A tryptophan sits in a short, largely hydrophobic helix near the N-terminus of the target, peptidase S24 from a Deltaproteobacteria bacterium. Leucines, a methionine and a valine surround it, and arginines flank this greasy patch. The binder is a helical miniprotein of 70 residues.

Target sequence: MNPATSRDLLAWMVGRRERFHVRGRSMSPALPDGTTVLAAHRTPVEGSIVVAQLPESGQVIVKRVVRIEADGRLFLRGDGEITTDSRDYGALPADAVLGVVVSTFP

Starting binder sequence: DRRRLYRSFRRFLRELGPGDEEIEAVFEFIARLAAAPPDDDDLSAFDSFSDEAIERFGRLVRDFQRYLAQ

In silico complex, binder last:
């Protein structure tokens, strides 16, 4: 995952990137616990790391898109050994995505 | 929200001490960047700015991000 550039930071200041704090180990080692990420408003593809809001609980999560279902829903998985993801709560609608992770701060 | 973010950034910059002219310049840069039309690649908005300005003002925002992360 790429470190944030000056362009990413300035885009954040104008609202074209959103800043999110990663909690937990479900995205380790790609996104360690405590990592801050910047997410862009882009259409996710397979392999994208997304920030999404679970429709029922409102919980904000960070997971990898491992496949896109025929109906456009996103099947999400954590990268880590211990993770709660689409195997537990099903694939998410695309409009649950708050952003696609594009850069990080260690 | 963004108003709160800008108020915090301005306060941070006053304490960091780059001077009023530099603080005014970075907010003018932000205003010009924010006014750029949205497009498929949000980085094309930077094409009208010099690399020097992008790095100069990006460095101030990086310092602010580090301050917020404390």
């Amino acid at each position: 995952m790429n470190p944030a550039t000056s362009r990413d930071l300035l885009a954040w200041m104008v609202g074209r990137r959103e800043r999110f704090h990663v909690r937990g180990r479900s995205m380790s080692p790609a996104l360690p616990d405590g990592t801050t990420v910047l997410a862009a408003h882009r259409t996710p593809v397979e392999g994208s790391i997304v920030v999404a809001q679970l429709p029922e609980s409102g919980q904000v999560i960070v997971k990898r898109v491992v496949r896109i279902e025929a109906d456009g829903r996103l099947f999400l998985r954590g990268d880590g050994e211990i993770t709660t993801d689409s195997r537990d709560y099903g694939a998410l609608p695309a409009d649950a995505v708050l952003g696609v992770v594009v850069s990080t701060f260690p | 929200d963004r108003r709160r973010l800008y108020r915090s950034f301005r306060r941070f910059l006053r304490e960091l001490g780059p001077g009023d002219e530099e603080i005014e310049a970075v907010f003018e840069f932000i205003a010009r960047l924010a006014a750029a039309p949205p497009d498929d690649d949000d980085l094309s908005a930077f094409d009208s700015f010099s690399d020097e300005a992008i790095e100069r003002f990006g460095r101030l925002v990086r310092d602010f991000q580090r301050y917020l992360a404390q």

Every structure and every effect on binding described here comes from a computer prediction, not from measurement.

At the start, the binder's first helix lies against target Trp12 and Met13, its second against Leu10 and Val14, and its third against Arg7 and Leu10. Its fourth helix runs along target Ser6, Arg7, Leu9, Trp12 and Met13 and reaches Phe105. An acidic binder loop after the second helix faces target Arg16 and Arg17. Each round mutates the baseline, meaning the best design so far, and is compared with it.

## Round 1: Positions 33, 42 and 58

Leu33Ile, Asp42Tyr and Gly58Thr together give a far poorer predicted binder, and none is kept. In the binder's second helix, Leu33 touches target Leu10 and Val14 and makes a backbone hydrogen bond to Arg16, whereas isoleucine keeps only Val14. In the loop, tyrosine gives up the salt bridge from binder Asp42 to target Arg17. In the fourth helix, threonine presses on target Ser6 where glycine leaves room. Lost packing, lost charge and crowding could each contribute.

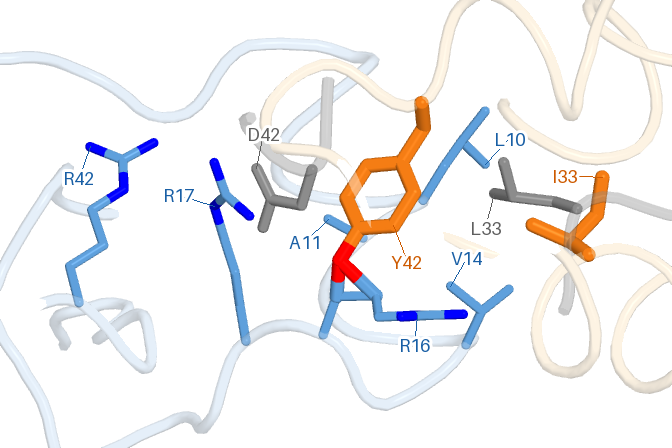
Leu33Ile and Asp42Tyr near target Leu10, Val14, Arg16 and Arg17, with old side chains gray, new ones orange and target residues blue. In every panel, a dashed line is a polar contact in that particular model; a bond that most other predictions lack is treated as absent in the text.

## Round 2: Position 59

Arg59Thr leaves predicted binding about the same, so the baseline stands. Both side chains only graze target Ser6 from the binder's fourth helix, which suggests that little depends on this position.

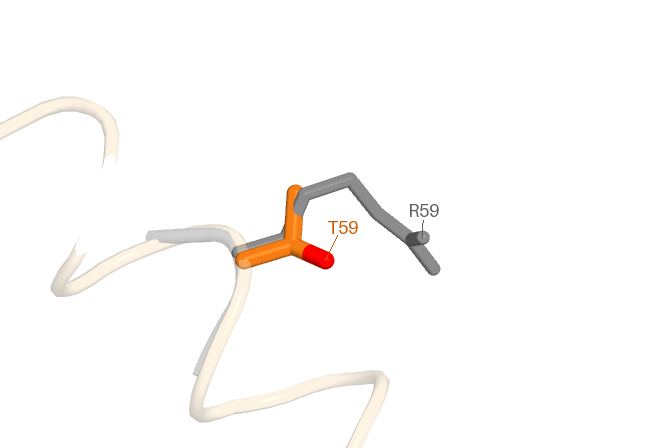
Arg59Thr, with no target residue near enough to be drawn.

## Round 3: Position 29

With Phe29Leu, the design is a poorer predicted binder, and phenylalanine stays. Either residue reaches target Leu10 from the second helix. Elsewhere, though, binder Leu33 leaves Leu10, and the salt bridges from binder Asp42 and Asp51 to target Arg17 and Arg7 disappear while a few new packing contacts form. The smaller side chain may change how the binder sits.

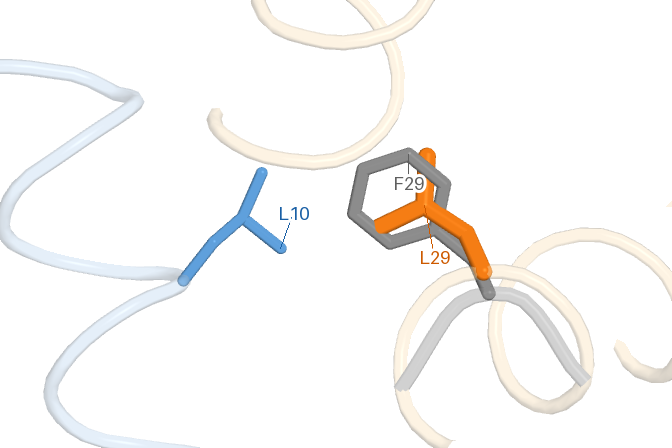
Phe29Leu beside target Leu10.

## Round 4: Position 2

Arg2Tyr is neither a better nor a poorer predicted binder, and it is set aside. Arginine, at the start of the binder's first helix, only brushes target Met13, Val14 and Gly15. Tyrosine rests against Val14 and Gly15 and hydrogen bonds to the Gly15 backbone, but these extra contacts bring no evident benefit.

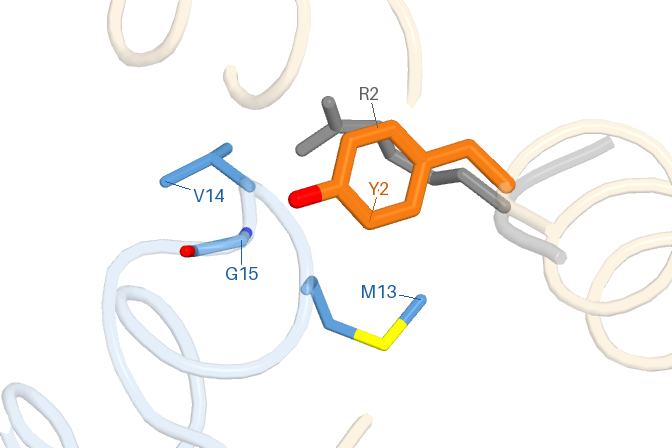
Arg2Tyr beside target Met13, Val14 and Gly15.

## Round 5: Position 55

Glu55Gln makes a comparable predicted binder and is not adopted. Both side chains hydrogen bond from the fourth helix to target Ser6. A serine hydroxyl can pair with an amide as well as a carboxylate, so the charge appears unnecessary.

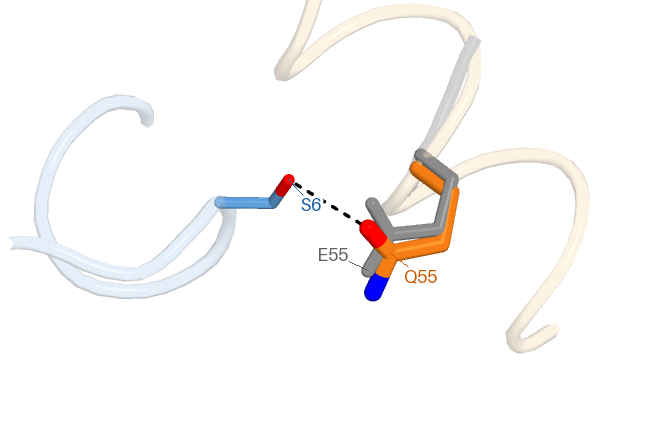
Glu55Gln beside target Ser6.

## Round 6: Position 2

Predicted binding is essentially unchanged by Arg2Ala, and the baseline again stands. Alanine loses even the light contact with target Met13, Val14 and Gly15. Since arginine, tyrosine and alanine perform alike, this edge position seems to contribute little.

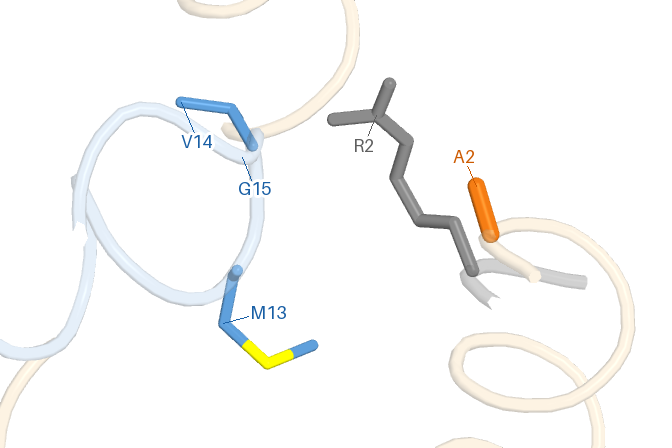
Arg2Ala near target Met13, Val14 and Gly15.

## Round 7: Positions 6, 33 and 57

Tyr6Glu, Leu33Phe and Phe57Tyr yield an equivalent predicted binder and are not retained. Glutamate in the first helix loses the tyrosine's packing on target Met13 and its hydrogen bond to that backbone. Binder Phe33 keeps only target Val14, while Tyr57 in the fourth helix moves into firmer contact with target Leu10. Gains may offset losses. Position 33 sheds the same contacts as in round 1, so their loss alone is unlikely to explain that result.

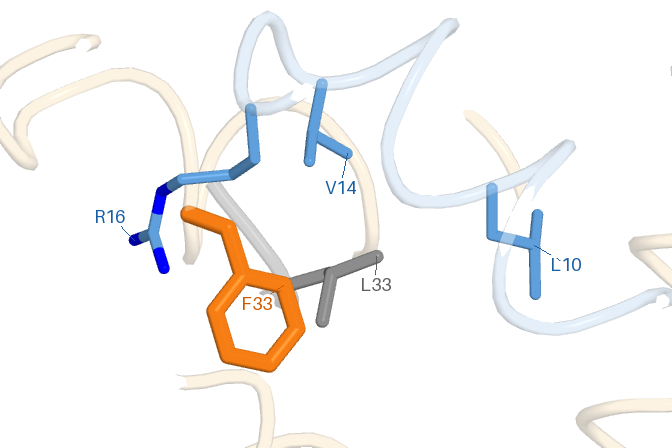
Leu33Phe near target Leu10, Val14 and Arg16.

## Round 8: Position 57

Phe57Ala produces a better predicted binder and becomes the baseline. The phenylalanine hardly meets target Leu10, yet the much smaller alanine packs against it. Binder Pro37 and Leu43 gain backbone hydrogen bonds to target Arg16 and Arg7, and Leu43 also meets Ala11. In exchange, binder Phe29 leaves target Leu10, Leu33 leaves Val14, and Asp42 loses its salt bridge to Arg17. Removing the ring plausibly lets the binder settle differently around the target helix.

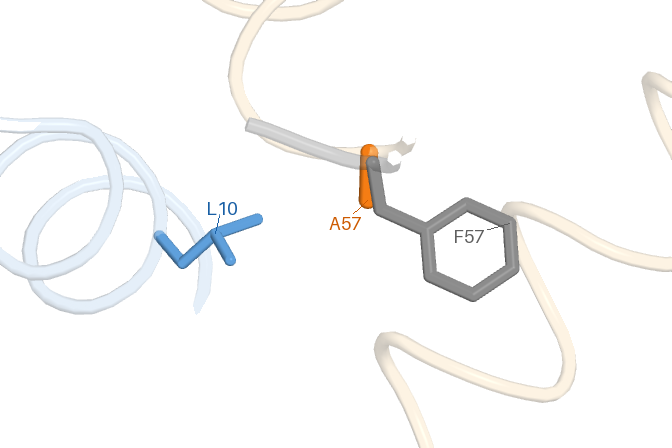
Phe57Ala beside target Leu10.

## Round 9: Position 38

Pro38Lys is about as good a predicted binder as the new baseline, which keeps its proline. In the loop, lysine lies along target Arg16, which proline only skims, and binder Leu33 regains its backbone hydrogen bond there. Placing two positive charges together may cancel any benefit.

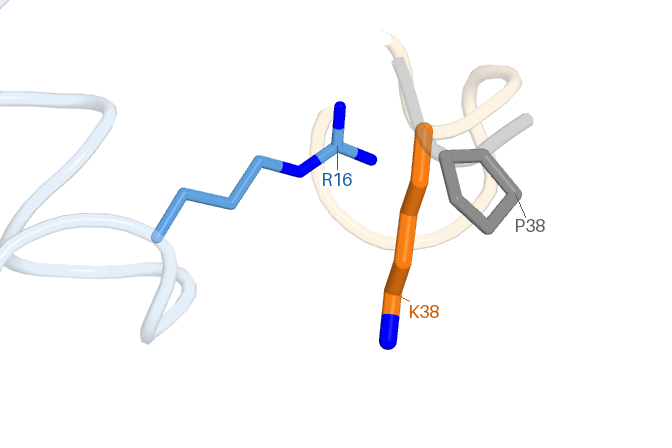
Pro38Lys beside target Arg16.

## Round 10: Position 39

Asp39Ser results in a poorer predicted binder and is dropped. The aspartate only grazes target Arg16, and serine has no steady contact, so the direct change explains little. Nearby, binder Asp41 loses a salt bridge to target Arg42, and the backbone hydrogen bonds from round 8 vanish as the contacts surrendered in that round return. Asp39 may help hold this baseline's loop in place.

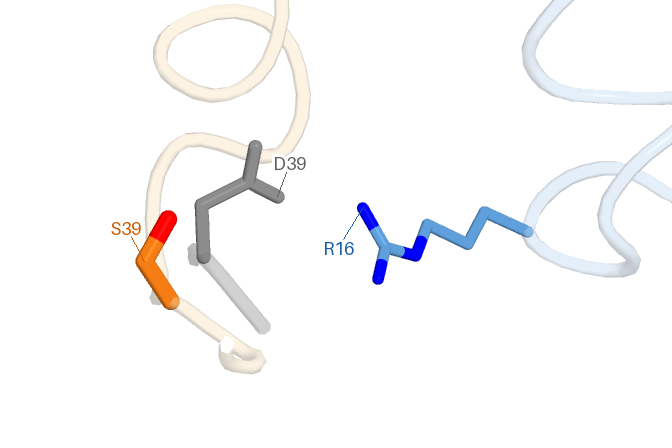
Asp39Ser near target Arg16.

## Round 11: Positions 39, 62 and 69

Combining Asp39Ser, Arg62Ala and Ala69Glu gives a far poorer predicted binder, so all are discarded. The loop contacts shift as in round 10. In the fourth helix, replacing Arg62 removes a hydrogen bond to the backbone of target Ala4 and most of the contact with Leu9. Binder Glu69 gains a salt bridge to target Arg19 and a hydrogen bond to Thr36, but these do not rescue the design. The extra decline cannot be assigned to one mutation.

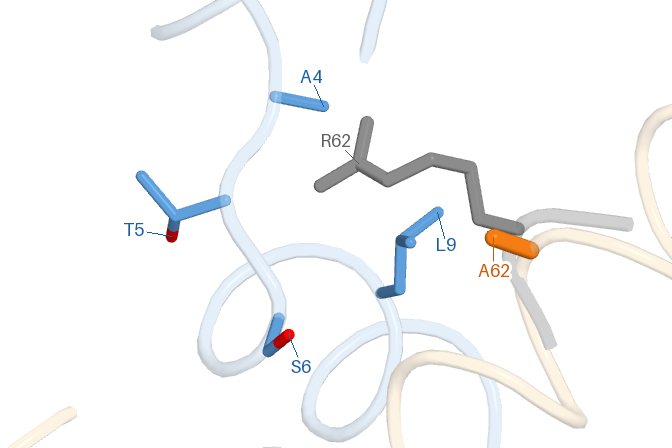
Arg62Ala near target Ala4, Thr5, Ser6 and Leu9.

## Round 12: Position 41

Asp41Tyr alone makes a far poorer predicted binder, and aspartate is retained. From the binder's loop, Asp41 forms salt bridges with both target Arg17 and Arg42. Tyrosine still touches Arg42 but cannot pair with either charge, and the backbone hydrogen bonds of binder Pro37 and Leu43 also go. A compact carboxylate between the arginines probably anchors the loop.

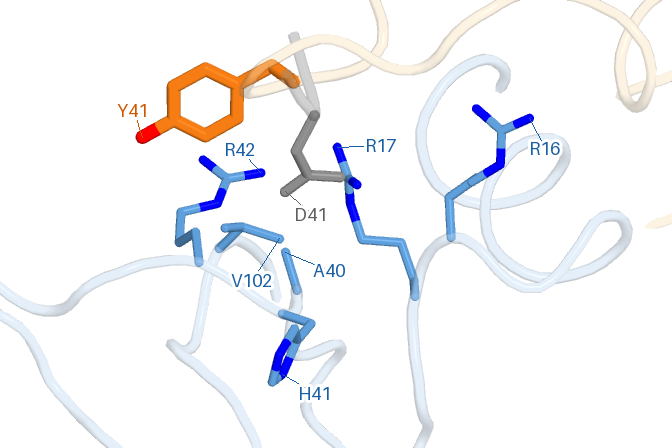
Asp41Tyr among target Arg16, Arg17, Ala40, His41 and Arg42.

## Round 13: Positions 37, 65 and 66

Pro37Met, Gln65Met and Arg66Ala together make a better predicted binder, and all three enter the baseline. In the loop, Met37 preserves the backbone hydrogen bond to target Arg16 and adds packing on Val14 and Arg16. In the fourth helix, Gln65 touches target Leu9 and Phe105, and methionine extends that reach to Trp12 and Arg19. Binder Ala66 meets target Phe105, where arginine has no steady contact.

Flexible, nonpolar methionines suit such hydrophobic surfaces, and removing an arginine may help near a positively charged site. These are inferences, since none of the three is tested alone.

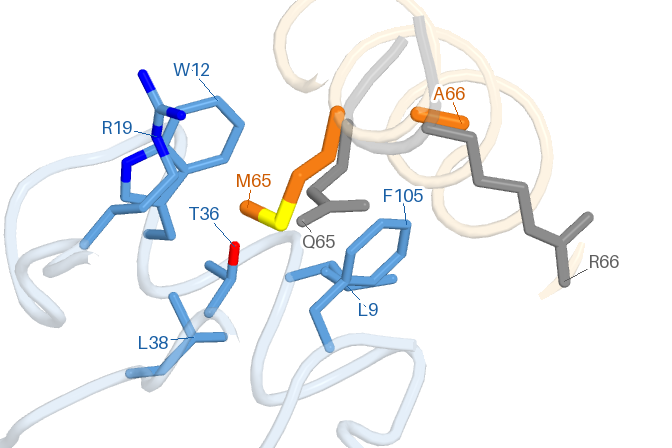
Gln65Met and Arg66Ala near target Leu9, Trp12, Arg19 and Phe105.

## Round 14: Positions 41, 46 and 61

Asp41Trp, Phe46Glu and Val61Phe add up to a far poorer predicted binder and are rejected. Tryptophan trades the salt bridges to target Arg17 and Arg42 for a backbone hydrogen bond to Arg17. Glutamate in the third helix loses the phenylalanine's packing on target Arg7 and Leu10. In the fourth helix, Phe61 keeps target Trp12 and Met13 but loses Leu9. The result agrees with round 12 about position 41, though the other mutations may also contribute.

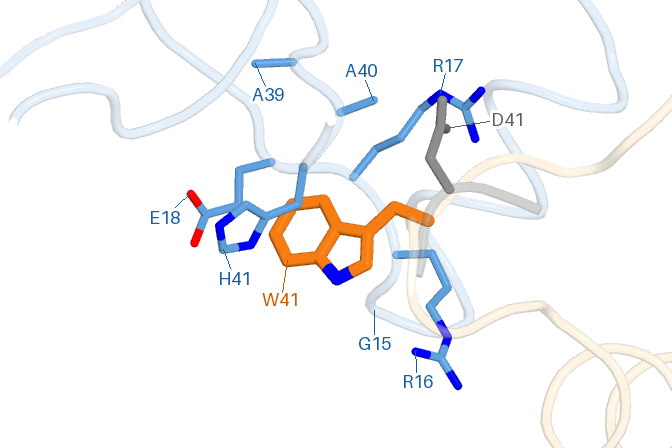
Asp41Trp near target Arg16, Arg17, Ala40 and His41.

## Round 15: Position 62

On its own, Arg62Ala gives a similar predicted binder and is not carried forward. Alanine loses the hydrogen bond to target Ala4 and the packing on Leu9, while still touching Phe105. Those contacts seem dispensable here, perhaps because binder Met65 also covers target Leu9.

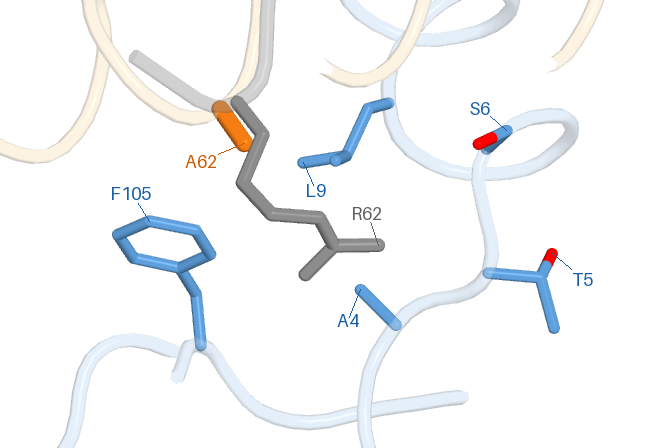
Arg62Ala near target Ala4, Ser6, Leu9 and Phe105.

## Round 16: Position 39

Asp39Ser on this baseline leaves predicted binding level, and it is not adopted. Binder Asp39 now has a salt bridge to target Arg16, which serine loses, but neighboring Asp40 takes it over. Binder Asp40 also makes a backbone hydrogen bond to target Arg17 as Asp41 loses its salt bridge there. This substitution of one acid for another may explain the contrast with round 10: a mutation's effect depends on its surroundings.

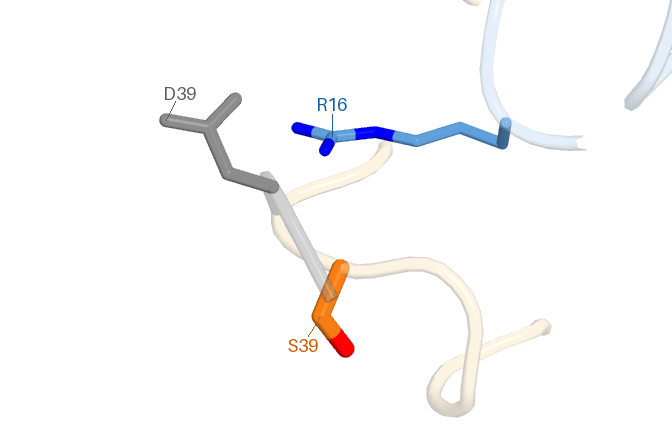
Asp39Ser beside target Arg16.

## Round 17: Positions 5, 43 and 62

Leu5Gln, Leu43Glu and Arg62Ala give an equally good predicted binder, and the baseline is unchanged. Glutamine in the first helix keeps the packing on target Trp12 and Met13 and adds a hydrogen bond to the Met13 backbone. In the loop, Glu43 exchanges contact with target Ala11 for a salt bridge to Arg7, but binder Asp47 loses its own, so Arg7 simply changes partners. Binder Ala62 behaves as in round 15.

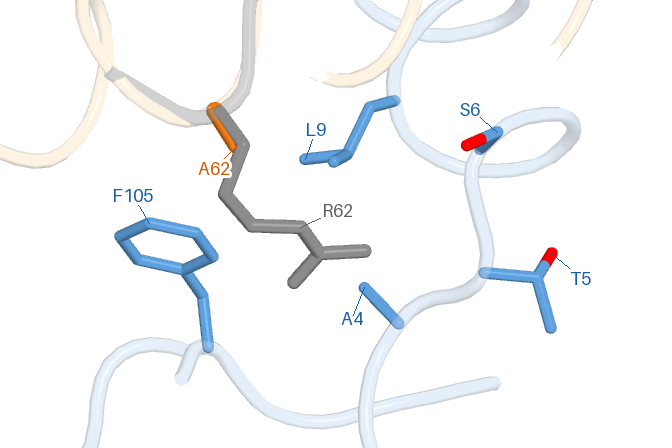
Arg62Ala beside target Ala4, Ser6, Leu9 and Phe105.

## What the target wants

The best design comes from round 13 and carries Pro37Met, Phe57Ala, Gln65Met and Arg66Ala. It is a far better predicted binder than the start, with a confidently modelled interface.

Final binder sequence: DRRRLYRSFRRFLRELGPGDEEIEAVFEFIARLAAAMPDDDDLSAFDSFSDEAIERAGRLVRDFMAYLAQ

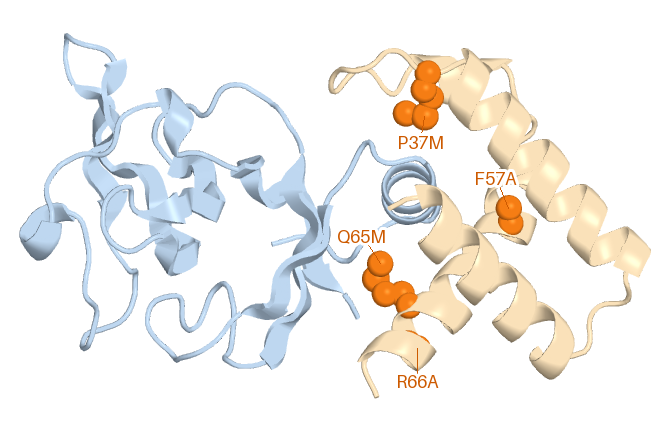
The final complex, with the target pale blue, the binder pale orange and side chains that differ from the start as orange spheres.

The predictions favor a close-fitting nonpolar cover over target Leu9, Leu10, Trp12, Met13 and Val14, extending to Phe105. Binder Phe29, Leu33, Phe46, Val61, Phe64 and Leu68 supply much of it. Beside target Leu10, phenylalanine is preferred to leucine at binder position 29, but alanine to phenylalanine at 57. Methionines at 37 and 65 with alanine at 66 are favored as a set.

Around that patch, the predictions favor acidic partners for the target's arginines, most clearly binder Asp41 facing target Arg17 and Arg42. Target Arg7 and Arg16 seem able to accept different acidic partners, while binder positions 2, 38, 55, 59 and 62 tolerate the single mutations tried. The changes to avoid are an aromatic ring at 41, shrinking Phe29, and removing a loop acid when no neighbor can take its place. Extra contacts at the rim do not by themselves make a better predicted binder.